The target is a nuclear transport factor 2 family protein from Bacteroidota. Its site is mostly a face of β-strands, rich in aromatic side chains and bordered by loops, and the binder is an 81-residue helical minibinder. None of these binders has been made or assayed, so all structures and effects on binding are predictions.

Target sequence: MKKNIFLILLVACSFYSFAQEITGTTRTSDKYSEAIREINKGYFENDFSAFNKFISDDATLSINGENFNKSQVREGFSMHHKLYNNINMPMNFIETTFYDENNNNQVWSHLWGWWKGTSKRTGETDTPNPVNVSFKWVDGKIVSASWIFDPTRLNKEIAASQK

Starting binder: GIQRVKMQNMTMEQVEQHLRDNGDAPMLQKLQQLRQDLLQAHLNPDNGEEGKQRFIDVQKQIVQFKRDFYEKYQKDADDKQ

Predicted structure:
């Protein structure tokens, strides 16, 4: 009885030992991280010149799991400025991971941010809304990205603006 | 007691140190796991819906973690300014 339980535990431990190795280097002040800061700053200012420069025309951009093209995302982000004043991120963390050749030399940037804005409709500034974004780089361009955030307050503002 | 911190530019290392200073082993372990999960999701990118969904699920957990960190450590300090 004890021997069989002990053997099962050893097999389970062995399976946990097979996690894929991640090899690479993470930087915060490299040119890719700086490009994300430029895109982010442009978004706060409703200026999409950096967005246009760094995001590939063929990029697939995901917002909360739904895919959009470059112009759809740009238009959607610009619409935020019709609903809110003073869009900013009082705290954000931007980093880029350079994977090595064992991991296909991939380059990914990540934005861990807290979105903030003041409703034009109500004048209220709500609690910061967490957002996480990943950006895949190929040949100096972002070819895919994924934004995840809670859209509840944004959807409420959109609905209110339509009536 | 809980030491709070205003919303400000913090490195990931500073967030981890804040959790250690407050003795919050559960949140520190969760943060470390989520960072690893995010990096791991890129090693097996696939064009299938299951792979895409796994990546998005990691991001959703990161968003929830950040909400929990804000509510526990930042909300009162942020509101006073």
């Amino acid at each position: 009885m004890k021997k069989n339980i002990f053997l099962i535990l050893l097999v389970a431990c062995s399976f946990y030992s097979f996690a894929q190795e991640i090899t690479g280097t993470t930087r915060t002040s490299d040119k890719y991280s700086e490009a994300i800061r430029e895109i982010n700053k442009g978004y706060f200012e409703n200026d999409f010149s950096a967005f246009n420069k760094f995001i590939s025309d063929d990029a697939t951009l995901s917002i909360n799991g739904e895919n959009f093209n470059k112009s759809q995302v740009r238009e959607g982000f610009s619409m935020h400025h019709k609903l809110y004043n003073n869009i900013n991120m009082p705290m954000n963390f931007i980093e880029t991971t350079f994977y090595d050749e064992n991991n296909n030399n991939q380059v990914w940037s990540h934005l861990w941010g807290w979105w903030k804005g003041t409703s034009k409709r109500t004048g209220e500034t709500d609690t910061p809304n967490p957002v996480n974004v990943s950006f895949k780089w190929v040949d100096g361009k972002i070819v895919s990205a994924s934004w995840i955030f809670d859209p509840t307050r944004l959807n409420k503002e959109i609905a209110a603006s339509q009536k | 007691g809980i030491q709070r911190v205003k919303m400000q530019n913090m490195t990931m290392e500073q967030v981890e140190q804040h959790l250690r200073d407050n003795g919050d082993a559960p949140m520190l372990q969760k943060l470390q796991q989520l960072r690893q999960d995010l990096l791991q999701a890129h090693l097996n990118p696939d064009n299938g819906e299951e792979g895409k969904q796994r990546f998005i699920d990691v991001q959703k957990q990161i968003v929830q973690f950040k909400r929990d960190f804000y509510e526990k450590y930042q909300k009162d300090a942020d509101d006073k300014q």

At the start, the binder's N-terminal loop and helix 1 lie against target P90, M91 and F93. Helix 2 runs from target W112 and E95 toward Y99 and I22, while helix 3 covers P130, N132, S146 and I148. Each design is compared with the reference, the best binder so far, which is initially this one.

The first design carries F55N and is predicted to improve binding. The phenylalanine, in helix 3, rests against target S134 and S146, whose hydroxyls it cannot satisfy. Asparagine hydrogen-bonds to S134, and nearby binder Q59 gains a bond to the same serine. A small amide seems a better match for this polar patch, and the design becomes the reference.

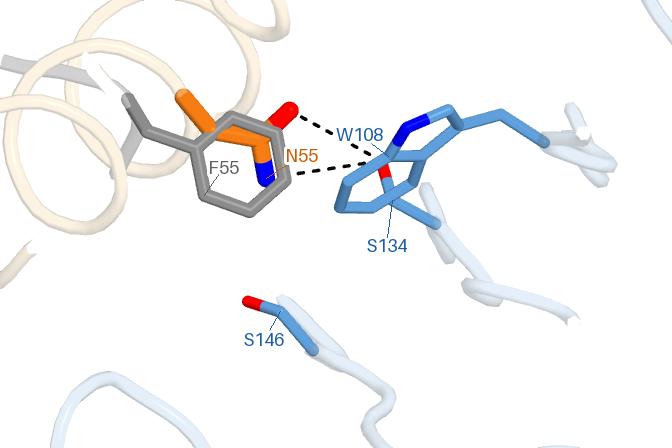
F55N near target W108, S134 and S146, with the old side chain gray, the new one orange and target residues blue. Each close-up shows one of several predicted models, with close polar atoms joined by dashes; the text counts only contacts that most of the models share.

With L39A, in helix 2, predicted affinity decreases. Leucine contacts target T97, and its backbone hydrogen-bonds to Y99. Alanine only grazes Y99, and neighboring binder L38 loses contact with target W112. New hydrogen bonds elsewhere do not compensate, which suggests that a methyl group is too small to seat the helix here.

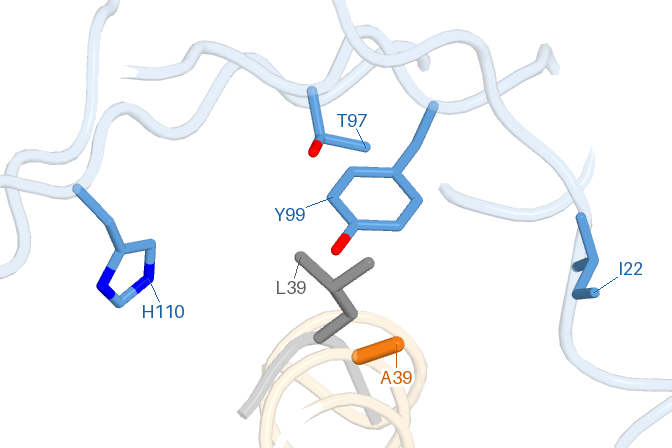
L39A beside target I22, T97, Y99 and H110.

The design combining L39H and K52Q ranks worse. Histidine reaches target I22 and T97 and hydrogen-bonds to Y99, but the backbone bond is gone and binder L38 again leaves target W112. In helix 3, glutamine preserves the lysine's hydrogen bond to target N67. The contacts point more toward position 39, although the two effects cannot be separated.

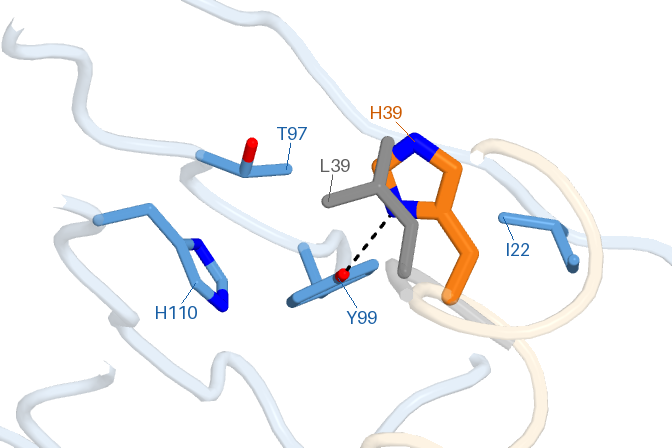
L39H with target I22, T97, Y99 and H110.

L39I has a strongly negative predicted effect. Isoleucine touches target I22 and Y99 but gives up T97 and the backbone bond to Y99. Binder L38 loses target W112, and binder H42 loses its backbone bond to target Q106. Isoleucine is as hydrophobic as leucine but branches nearer the backbone, so the position appears to depend on leucine's particular shape.

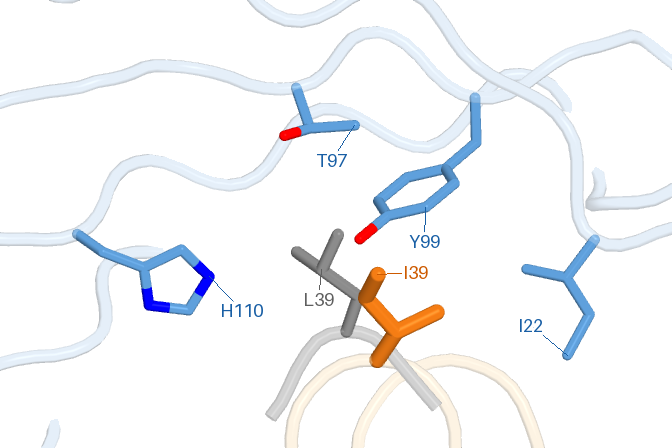
L39I among target I22, T97, Y99 and H110.

Pairing L39I with R67A also ranks far worse than the reference. Isoleucine now contacts only target Y99. In helix 3, the arginine lies against target P130, whereas alanine merely brushes P130 and W114. Because L39I alone is already so costly, this says little about binder position 67.

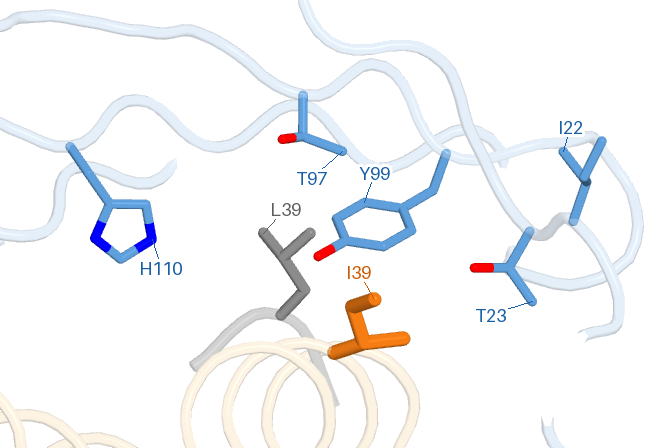
L39I and the surrounding target I22, T23, T97, Y99 and H110.

Q40L together with K52N is predicted to impair binding severely. In the reference, binder Q40 hydrogen-bonds to the backbone of target Q20 and touches I22, while binder K52 bonds to target N67. Leucine has no polar group, and asparagine has less reach than lysine. Either could matter, but the binder cannot be placed reliably enough to read new contacts.

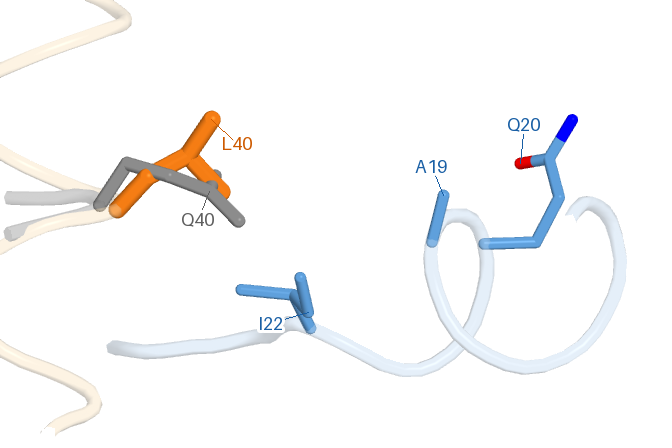
Q40L near target A19, Q20 and I22.

Predicted affinity decreases sharply with L31N. This helix 2 leucine lies against the indole of target W112, and the variant has no dependable modelled position on the target. A polar amide is probably a poor cover for that broad ring, and asparagine may also weaken the helix.

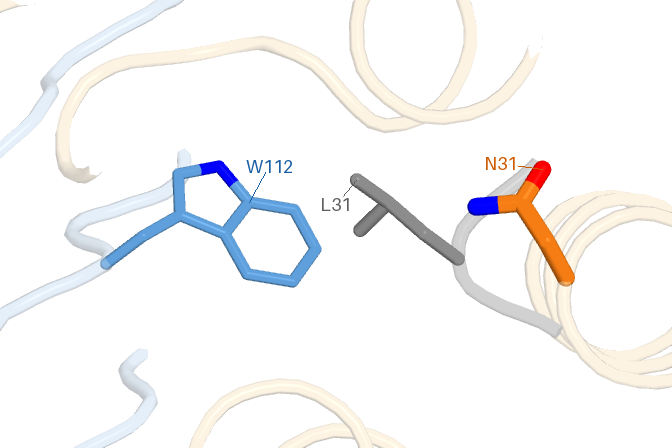
L31N next to target W112.

The design with N55V and Q59L ranks much worse. Valine cannot keep the asparagine's hydrogen bond to target S134. Binder Q59 bonds to the side chains of target N132, S134 and S146 and to the backbone at N132 and S146, while leucine offers only nonpolar contact with H110, N132, S146 and I148. The likely cost is covering polar groups without pairing them, though neither substitution is isolated.

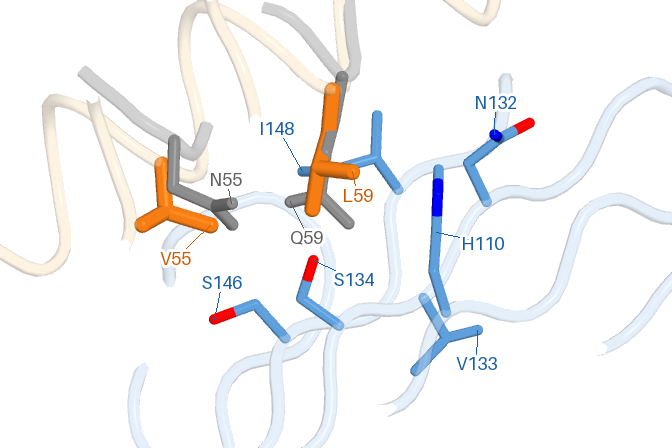
N55V and Q59L over target H110, N132, V133, S134, S146 and I148.

For H42W with Y70V, the predicted effect is strongly negative. Binder H42, in helix 2, sits against target Y99 and W108 and hydrogen-bonds to H110 and Q106. Binder Y70, in helix 3, covers target W114, T127 and P128. Tryptophan may crowd the first site and valine may underfill the second, but the modelled complex is too uncertain to tell.

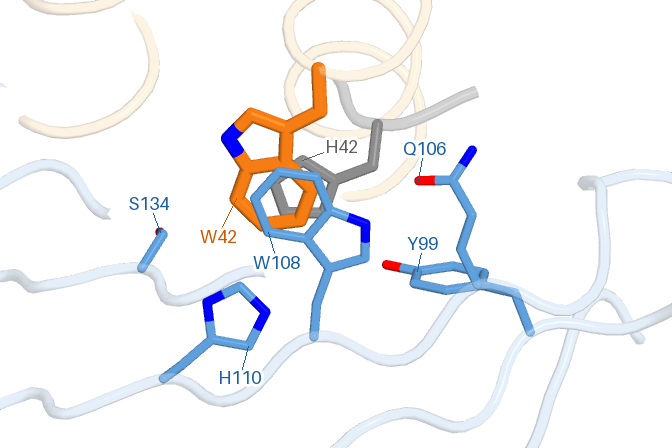
H42W amid target Y99, Q106, W108, H110 and S134.

R35Y and L43V, both in helix 2, are together predicted to impair binding greatly. The arginine forms a salt bridge with target E95 and lies along W112, whereas tyrosine hardly reaches E95. The leucine spans target Q20, I22, Y99 and N103, of which the shorter valine retains only N103. Both losses plausibly contribute.

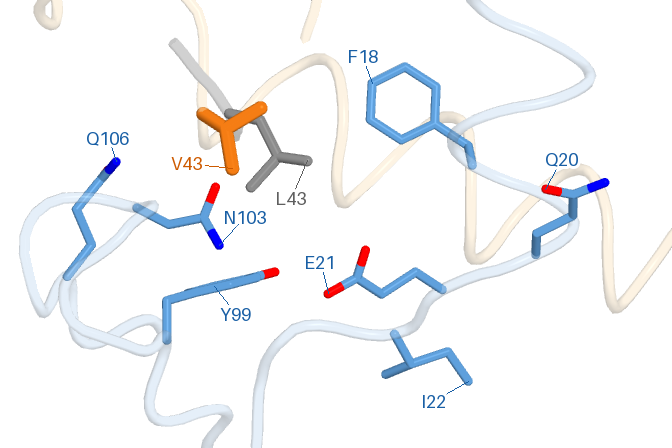
L43V with target F18, Q20, E21, I22, Y99, N103 and Q106.

M7Q leaves predicted affinity essentially unchanged, and the reference stays as it is. Methionine, in the N-terminal loop, touches target P90, W114 and P128. Glutamine makes no lasting contact, and binder N9 loses its backbone bond to target P90. These peripheral contacts apparently contribute little.

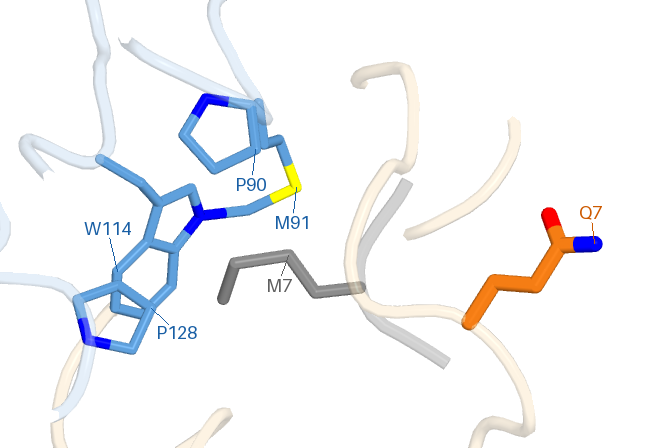
M7Q by target P90, M91, W114 and P128.

R35M on its own ranks far worse. Methionine preserves the contact with target W112 but cannot form the salt bridge to E95, and binder L38 also comes away from W112. Tyrosine and methionine both lack a positive charge, so the inference is that position 35 needs to pair with the target's glutamate.

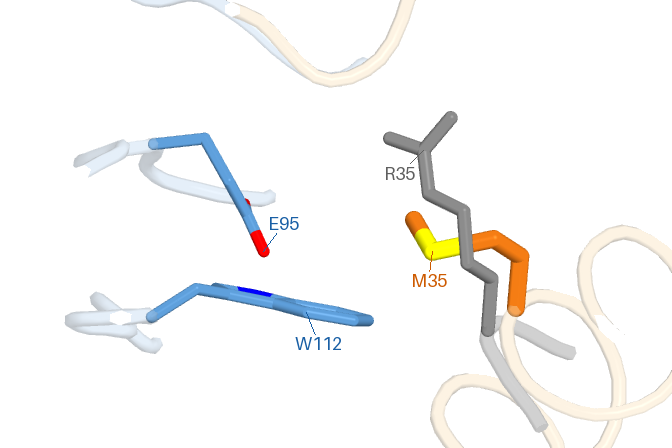
R35M facing target E95 and W112.

With M12R and K80E, predicted affinity increases. In helix 1, methionine contacts target F93 and W112. Arginine keeps F93 and trades W112 for a salt bridge to E95, although binder E13 now lies near that same negative charge. Position 80, in the C-terminal tail, has no persistent target contact as either residue. The salt bridge is a plausible explanation, but an indirect effect of K80E cannot be excluded. Both substitutions enter the reference.

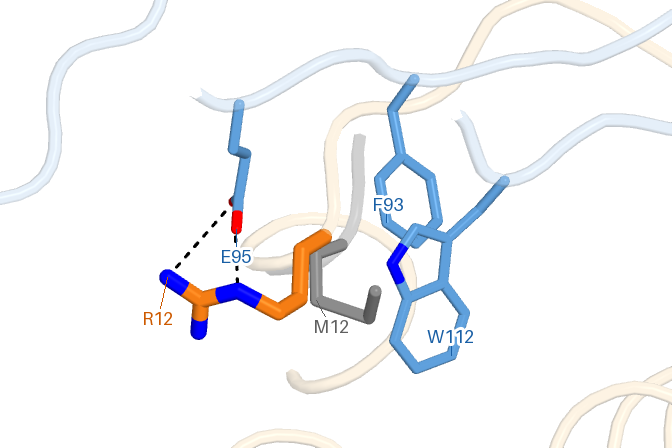
M12R alongside target F93, E95 and W112.

The predicted effect of L31Q with L43W is strongly negative. Glutamine loses the leucine's contact with target W112, consistent with a need for a nonpolar residue at 31. Tryptophan at 43 makes a backbone hydrogen bond to target N103 but gives up the leucine's packing with I22 and Y99, perhaps because it is too bulky to fit.

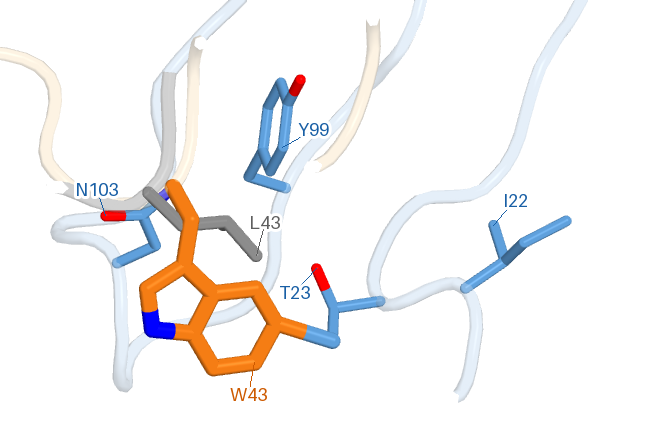
L43W near target I22, T23, Y99 and N103.

M10E, in the N-terminal loop, is predicted to impair binding markedly. Methionine rests against target M91, while glutamate only skims the stretch from P90 to F93. Binder R67 gains a salt bridge to target D150, yet this does not offset the change. A carboxylate probably suits the nonpolar surface of M91 poorly.

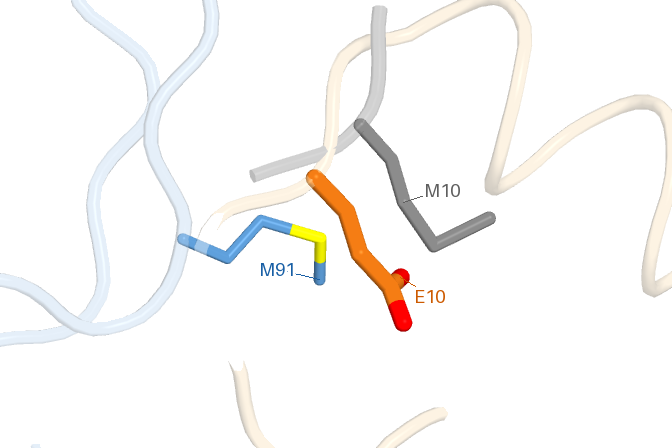
M10E beside target M91.

The design carrying K52E and Y70R ranks far worse. Glutamate reverses the charge of the lysine that bonds to target N67, and arginine replaces the ring lying on target T127 and P128. No trustworthy binding arrangement emerges, so the contacts cannot show which substitution is responsible.

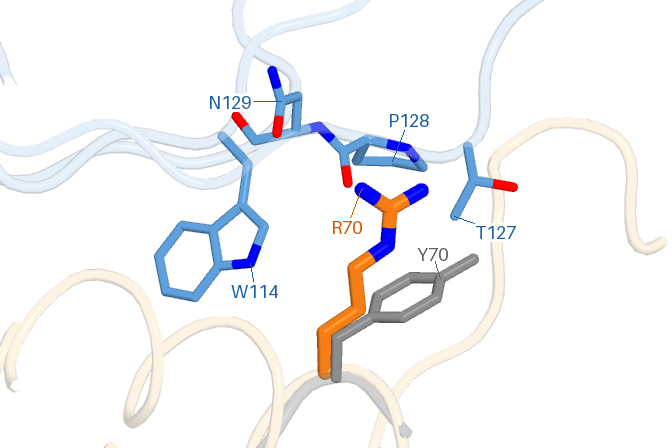
Y70R, laid onto the earlier design's pose, with target W114, T127, P128 and N129.

R12M with K66A is predicted to improve binding. The restored methionine gives up the salt bridge to target E95 and regains W112. Binder R35 also returns to W112, and binder E13 no longer sits close to E95. In helix 3, K66 touches target W112, W114 and P130 and bonds to the backbone of G113 and V131. Alanine keeps W114 and P130 and makes a backbone hydrogen bond to W114. Removing a charge from this largely nonpolar spot may help, but the credit cannot be divided between the substitutions. Both are carried forward.

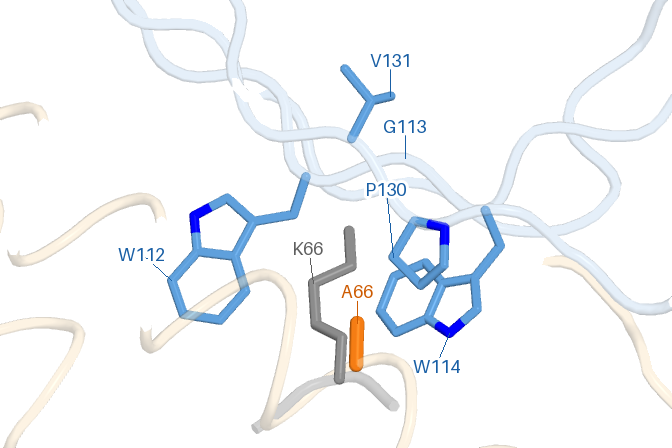
K66A among target W112, G113, W114, P130 and V131.

This design is the best overall. It differs from the start by F55N, K66A and K80E, ranks far better, and has a confidently predicted interface.

Final binder: GIQRVKMQNMTMEQVEQHLRDNGDAPMLQKLQQLRQDLLQAHLNPDNGEEGKQRNIDVQKQIVQFARDFYEKYQKDADDEQ

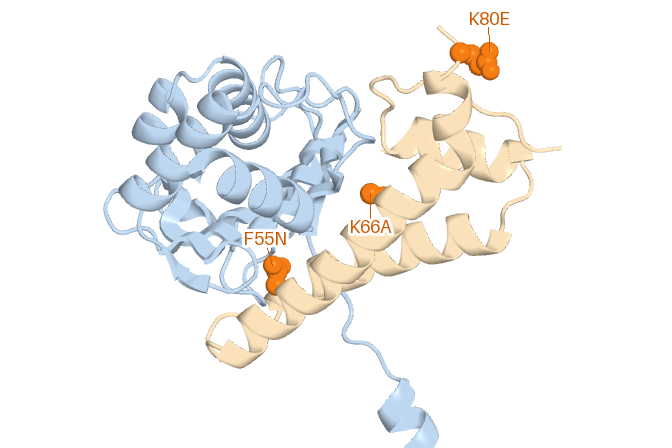
The whole final complex, with the target pale blue, the binder pale orange and side chains that differ from the start as orange spheres.

The predictions favor a binder that covers the target's aromatic surface while pairing its polar groups. Target W112 is central, contacted by binder M12, L31, R35, L38 and I62. Leucine is favored at 31 and a positive charge at 35, opposite target E95. Near target T97 and Y99, binder position 39 prefers leucine to alanine, histidine or isoleucine, and methionine at 10 suits target M91. Across target N132, S134 and S146, the predictions favor the hydrogen-bonding amides of binder N55 and Q59.

Binder Q40, H42, L43, K52 and Y70 are worth keeping, with the caution that they were changed only in pairs. Position 7 tolerates glutamine, position 12 can take methionine or arginine, and the best design has alanine at 66. The changes to avoid are polar side chains at 10 or 31, loss of the charge at 35, a different shape at 39, and nonpolar replacements for the amide pair at 55 and 59.